# Nanobody mutations against a Maritimibacter DUF1801 domain-containing protein

Target sequence: MAGKAETDDMKALAQRLVAIIHAALPDATLGQKWNAPSFAVAGRDLITLNLPPKGGQVRVIFHRGAKAKDTDTGARLIDEPEGRLTWPSDQRAIACFKLGEDIDGDWLSRVCQNWVRAAALG

Starting nanobody, numbered sequentially rather than by an antibody scheme: QVQLQESGGGLVQPGGSLRLSCAASGSTFSILAIGWYRQVPGKERELVATITSSGSTLFADSARGRFTISRGNAKNTVYLQMNNLKPEDTAVYYCWSLVREERISFTWGQGTQVTVSS

Backbone model:
């Protein structure tokens, strides 16, 4: 498989993730950060995609913007009992979606909704 | 399994208009989102426009202001009205649907060619 074909597959995966997130968060607005989709609620970017140059996966980055002080104490912004998120800090989480892997759309939808709800409260 | 049927593609002069249709059919399901992607051979596939079941829309920058997307009344049909077409809009346009049965899944159409040329 040529690198071009893998790049197209990465874009297709990202576009599928955008569709799921948009359906889960119909009030969010879509912008672009670093050539990738970023969903904002009430003017704050909260969910931003990342397409690593090396390929292989698309990451969905859950974050809270600049206003809240972030910490790394284990007091995570949301409860995610399936253990699928990676947490660089208490208010930053990452979901990885690999090429060729089925997307658990119900899980992603719940995480998106929970994240936006929690971010709005603080 | 949901099946998608596109129509409305064709040849048009620059500045012209086309209306694409996509009809979803199949057994019992919920349409969460439906819309359009396009691909020029040798280039990246890109989102054009998507509409959710609640009517929320999302457009690529290249389409915003020139294209509109709408759903048929109480229907599993989506329309893409493309105005002020440019040669850069030449592509195969694929309908895409995000559906829920037990799980959320994706369905693609076979594509319809849009050619914008003098």
């Amino acid at each position: 498989m040529a690198g071009k074909a893998e790049t197209d597959d990465m874009k297709a995966l990202a576009q599928r993730l955008v569709a799921i997130i948009h359906a889960a968060l119909p009030d969010a607005t879509l912008g672009q950060k670093w050539n990738a989709p970023s969903f904002a609620v009430a003017g704050r970017d909260l969910i931003t995609l990342n397409l690593p140059p090396k390929g292989g996966q698309v990451r969905v980055i859950f974050h809270r913007g600049a206003k809240a002080k972030d910490t790394d104490t284990g007091a995570r912004l949301i409860d995610e009992p399936e253990g699928r998120l990676t947490w660089p800090s208490d208010q930053r989480a990452i979901a990885c979606f690999k090429l060729g892997e089925d997307i658990d759309g119900d899980w992603l939808s719940r995480v998106c909704q929970n994240w936006v709800r929690a971010a709005a409260l603080g | 399994q949901v099946q998608l049927q596109e129509s409305g593609g064709g040849l048009v002069q620059p500045g012209g208009s086309l209306r694409l249709s996509c009809a979803a059919s199949g057994s019992t399901f919920s349409i969460l989102a439906i819309g359009w992607y396009r691909q020029v051979p040798g280039k990246e596939r890109e989102l054009v426009a998507t509409i959710t079941s609640s009517g929320s829309t999302l457009f690529a920058d290249s389409a915003r202001g020139r294209f509109t997307i709408s759903r048929g009344n109480a229907k599993n049909t989506v329309y893409l009205q493309m105005n002020n077409l440019k040669p850069e809009d030449t592509a195969v346009y694929y309908c895409w649907s995000l559906v829920r049965e037990e799980r959320i899944s994706f369905t693609w159409g076979q594509g319809t060619q849009v050619t914008v040329s003098s």

All structures and binding changes here came from computer modelling, and none was measured.

## CDR2 beside target H22 and P26

With T50Q and S54R, the binder was predicted to bind more tightly than the starting design. T50 had only grazed target H22, whereas the longer Q50 hydrogen-bonded to it and packed against both it and target A19. R54 lay against target P26, which S54 had hardly reached. Longer side chains plausibly closed gaps, though neither mutation was tried alone. This design became the incumbent.

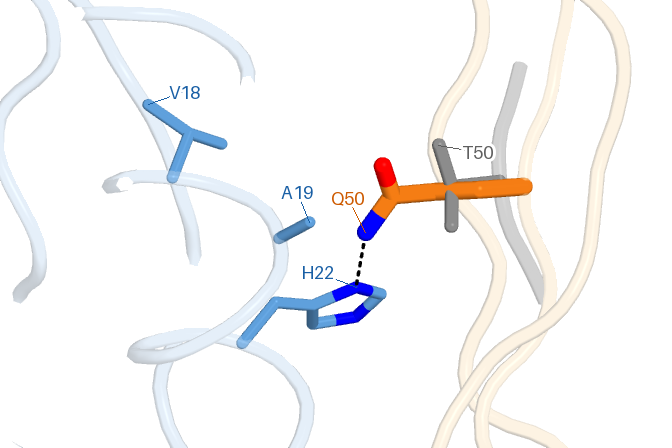
T50Q near target V18, A19 and H22, with the old side chain gray, the new one orange and target residues blue. In every panel, a dashed line is a polar contact in that particular model; the text follows the consensus of the predictions, so the two can differ.

As I read the prediction, T52V was a non-event for binding. Valine, similar in shape to threonine but without the hydroxyl, kept the packing on target H22 and added target A23. That extra nonpolar contact was apparently not enough to matter, and the incumbent stayed.

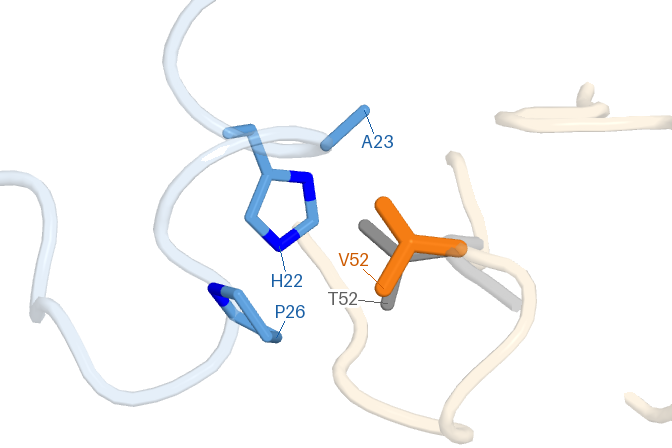
T52V near target H22, A23 and P26.

## CDR3 against the target helices

Relative to the incumbent, R100F with F106W made the predicted interaction far weaker. Binder R100 had formed a salt bridge with target D106, and binder F106 had rested on target R16, A19 and I20. The variant could not be placed reliably, so its contacts were unknown. Losing the charge pair or crowding the helix with tryptophan could each have been responsible.

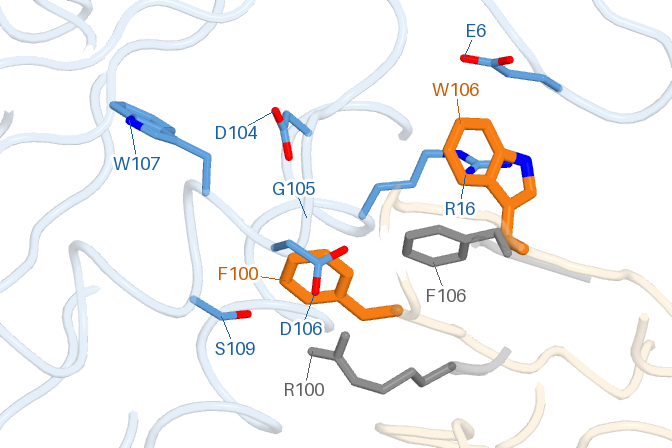
R100F and F106W laid onto the earlier design's pose, near target R16, G105, D106 and S109.

Upon mutation to L98W and I104N, the modelled complex formed far less readily. L98 had packed on target I20, while I104 had covered target G105 and D106 and hydrogen-bonded to the latter through its backbone. No dependable pose emerged. I suspected that tryptophan was too bulky or asparagine too polar for these nonpolar contacts.

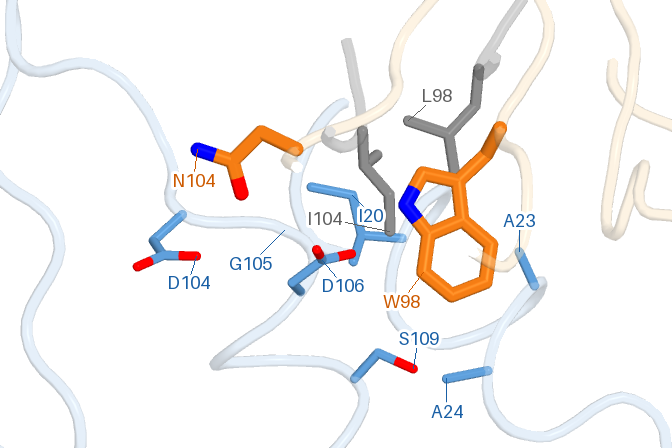
L98W and I104N near target I20, A23, G105 and D106.

## Across the CDR loops

With S56W built in, the target was expected to find the binder a looser partner. The small S56 had hydrogen-bonded to the backbone of target P26. Tryptophan lacks that hydroxyl and needs much more room, which may be why the variant's position on the target was uncertain.

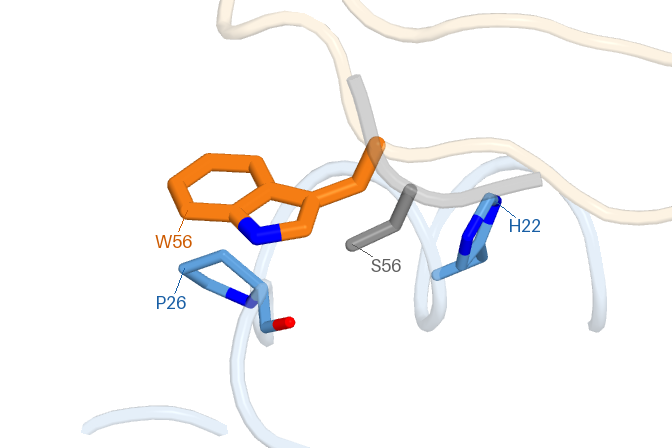
S56W near target H22 and P26.

One would expect the A33P, L98Y and F106L variant to bind far more weakly than the incumbent. Binder A33 had just brushed target A23, while binder L98 and F106 had shared target I20. The model settled on no convincing arrangement. Proline might have distorted CDR1, tyrosine crowded the helix, or leucine covered less of it than phenylalanine.

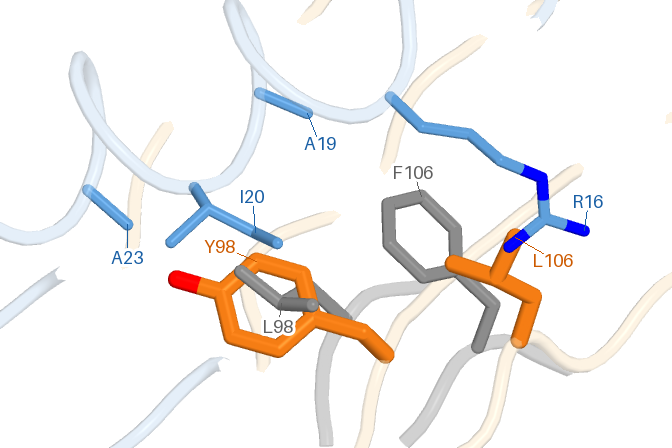
L98Y and F106L laid onto the earlier design's pose, near target R16, A19, I20 and A23.

With Q50Y, T52F and I104T, the binder appeared in the prediction to bind far less tightly. Q50 and T52 had both touched target H22, and I104 had lain over target G105 and D106. The new pose was too doubtful to interpret. Two aromatic rings could have crowded the histidine, and threonine offered less nonpolar surface than isoleucine.

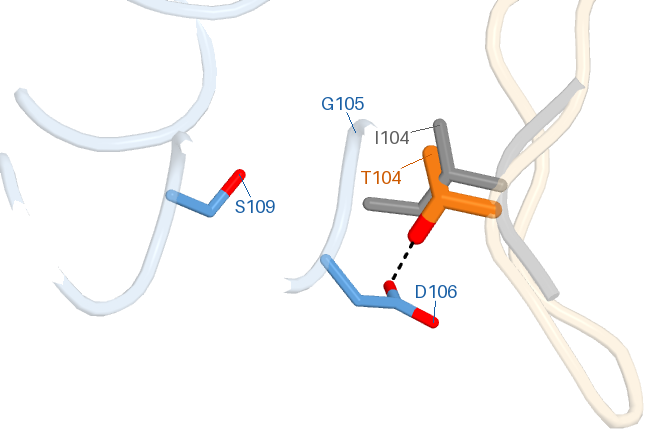
I104T near target G105, D106 and S109.

The way I saw it, T52V with I104M was a predicted gain for binding. V52 again reached target A23. M104 stayed on target G105 but gave up isoleucine's contacts with target D106, and Q50 slipped off target A19. Since T52V alone had been neutral, the benefit probably came from the flexible methionine or from the pairing, although the contacts did not show why. This design became the incumbent.

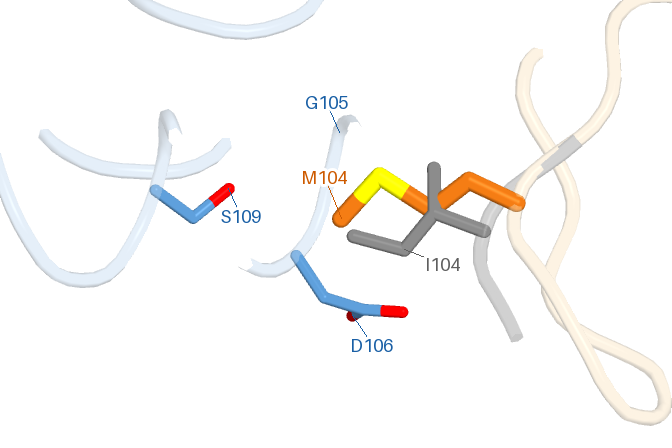
I104M near target G105, D106 and S109.

## The CDR2 loop

Relative to the incumbent, S53R made the computed interaction stronger. Neither serine nor arginine touched the target consistently, but Q50 regained its packing on target A19. The effect may have been indirect, through loop shape or overall charge. S53R was carried forward into the new incumbent.

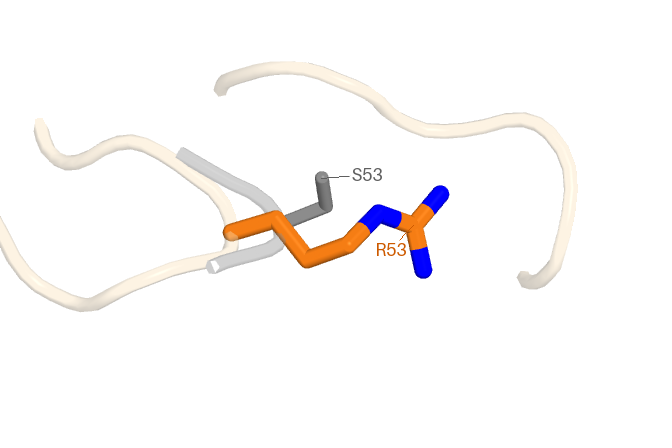
S53R, with no target residue close enough to be drawn.

Upon introducing V52N and R54S, the complex was predicted to form less readily. N52 hydrogen-bonded to the side chain and backbone of target H22 but lost valine's contact with target A23. S54 kept the packing on target P26 and bonded to its backbone. Elsewhere, binder S56 stopped packing on target P26 and binder F106 left target A19. The new hydrogen bonds, which have to compete with water, seemingly did not repay the lost packing.

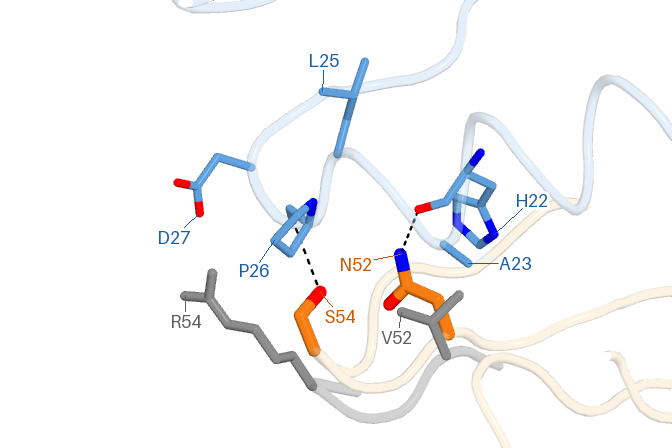
V52N and R54S near target H22, A23, P26 and D27.

Given S56L, the target was predicted to find the binder a looser partner. Leucine packed on target P26 and D27 but could not make serine's hydrogen bonds to target H22 and the P26 backbone. Binder Y37 gained a bond to the target Q15 backbone, while binder F106 lost target A19. Together with S56W, this suggested that the site suited a small hydroxyl better than hydrophobic bulk.

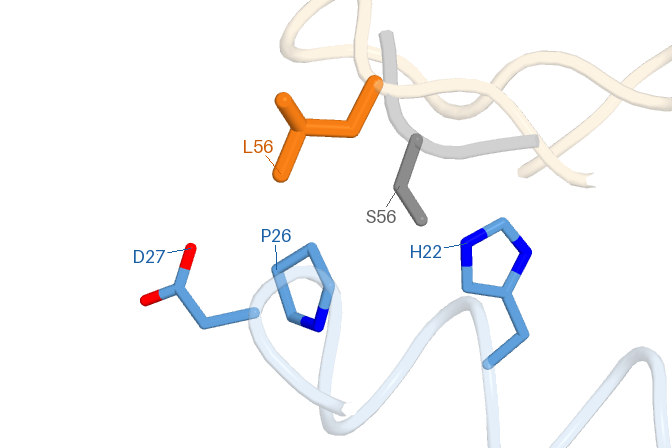
S56L near target H22, P26 and D27.

## Binder position 58 and the CDR3 tip

One would expect the L58V, E101L and E102G variant to bind more weakly than the incumbent. V58 packed on target H22 and L30, as leucine had. Binder position 101 stayed clear of the target, and position 102 only skimmed target D106 before and after. These contacts left the loss unexplained.

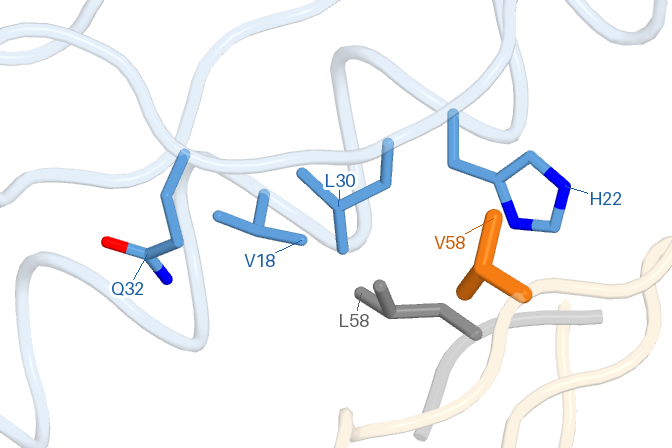
L58V near target V18, H22, L30 and Q32.

With E101L alone, the binder also appeared to bind less tightly in the model. Neither side chain made lasting contact with the target, so the cause was unclear, though a greasy residue may have sat poorly on an exposed loop. This mutation could have accounted for the preceding loss.

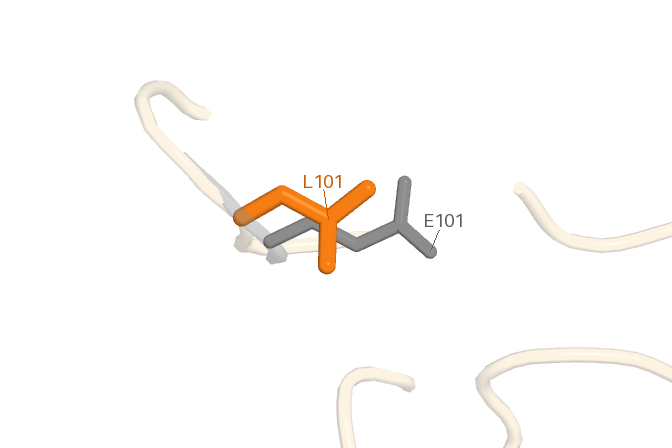
E101L, with no target residue close enough to be drawn.

To my eye, R54L with L58F was a loss for predicted binding. L54 still packed on target P26 but carried no positive charge near the acidic target D27. F58 kept target L30 and lost target H22, and Q50 again left target A19. Either the missing charge or a poorly fitting ring could have been the cause.

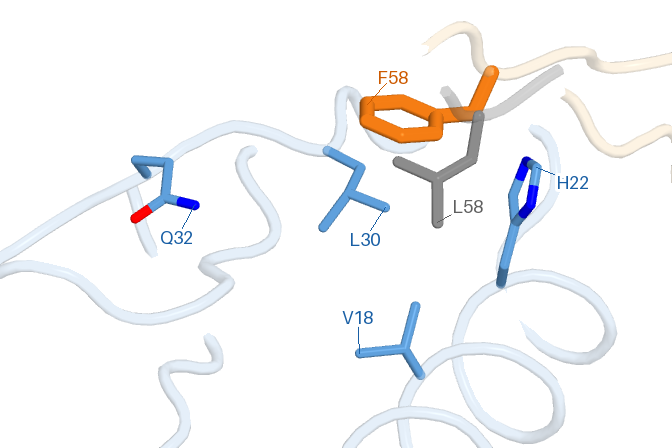
L58F near target V18, H22, L30 and Q32.

## CDR1 and binder position 58

Relative to the incumbent, S30N, I34T and L58V made the modelled interaction stronger. Binder positions 30 and 34 had no persistent target contact before or after, and V58 preserved leucine's packing on target H22 and L30. The contacts offered no explanation, and no single mutation could be credited. All three entered the incumbent.

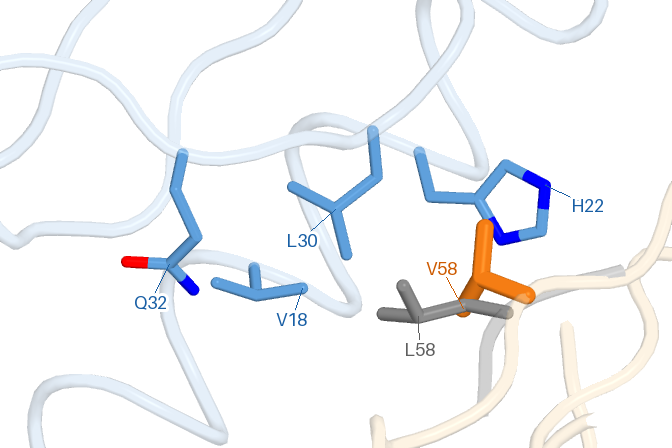
L58V near target V18, H22, L30 and Q32.

## Along CDR3

Upon mutation to R100N and F106L, the predicted complex formed far less readily and had no trustworthy pose. Neutral asparagine could not replace the salt bridge from binder R100 to target D106, and leucine lacked the broad ring that had covered target R16, A19 and I20. Every design that altered either binder position had fared much worse, though neither was ever changed alone.

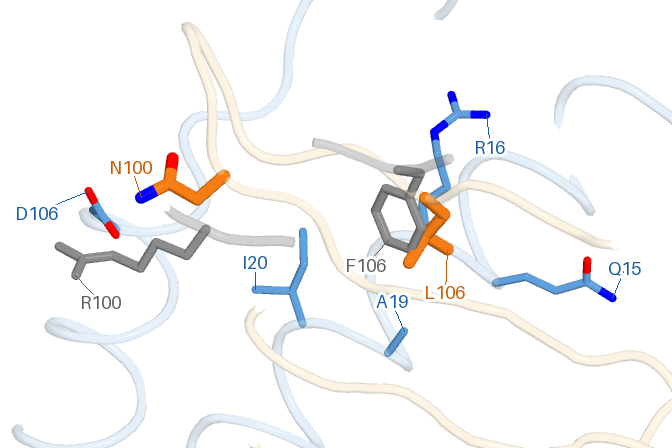
R100N and F106L near target R16, A19, I20 and D106.

With E101L and E102G engineered in, the target was expected to find the binder an essentially unchanged partner. L101 made no stable contact, and G102, like the glutamate, scarcely met target D106. Glycine may have offset the earlier cost of E101L, but the incumbent had also changed since then. The pair was not kept.

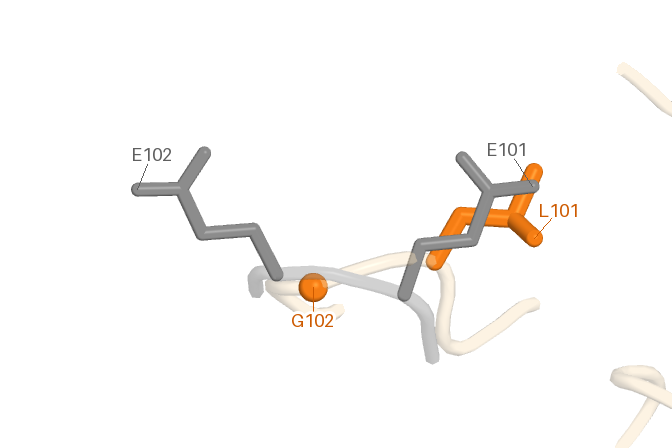
E101L and E102G, with no target residue close enough to be drawn.

## The whole interface

The best design carried S30N, I34T, T50Q, T52V, S53R, S54R, L58V and I104M. It was predicted to bind far better than the starting nanobody, with a confidently modelled interface.

Its sequence: QVQLQESGGGLVQPGGSLRLSCAASGSTFNILATGWYRQVPGKERELVAQIVRRGSTVFADSARGRFTISRGNAKNTVYLQMNNLKPEDTAVYYCWSLVREERMSFTWGQGTQVTVSS

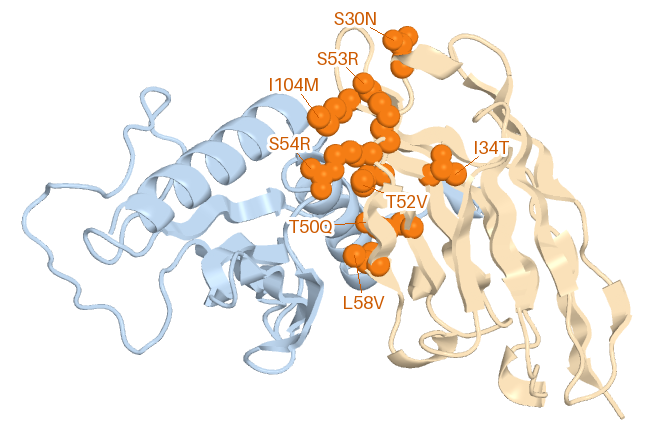
The final complex, with the target pale blue, the binder pale orange and side chains that differ from the start as orange spheres.

The predictions favored a nonpolar CDR3 face against the target helix bearing R16, A19 and I20. Binder W96, L98 and the aromatic F106 supplied it, with the flexible M104 bridging target I20 and G105 and the positive R100 pairing with target D106. Framework Y37 and L47 added packing on target Q15, E44 on target K11, and W108 on target A5.

In CDR2, they favored hydrogen bonds to target H22 from Q50 and the small S56, which also bonded to the target P26 backbone. Compact valines at binder positions 52 and 58 packed around that histidine. R54 lay on target P26 and formed a salt bridge with target D27, while arginine at position 53 helped without steady contact.

The predictions disfavored large hydrophobic residues at binder position 56. On the weaker evidence of combined mutations, they also argued against aromatics at 50, 52, 58 or 98, small polar residues at 104, and replacing binder R54, R100 or F106.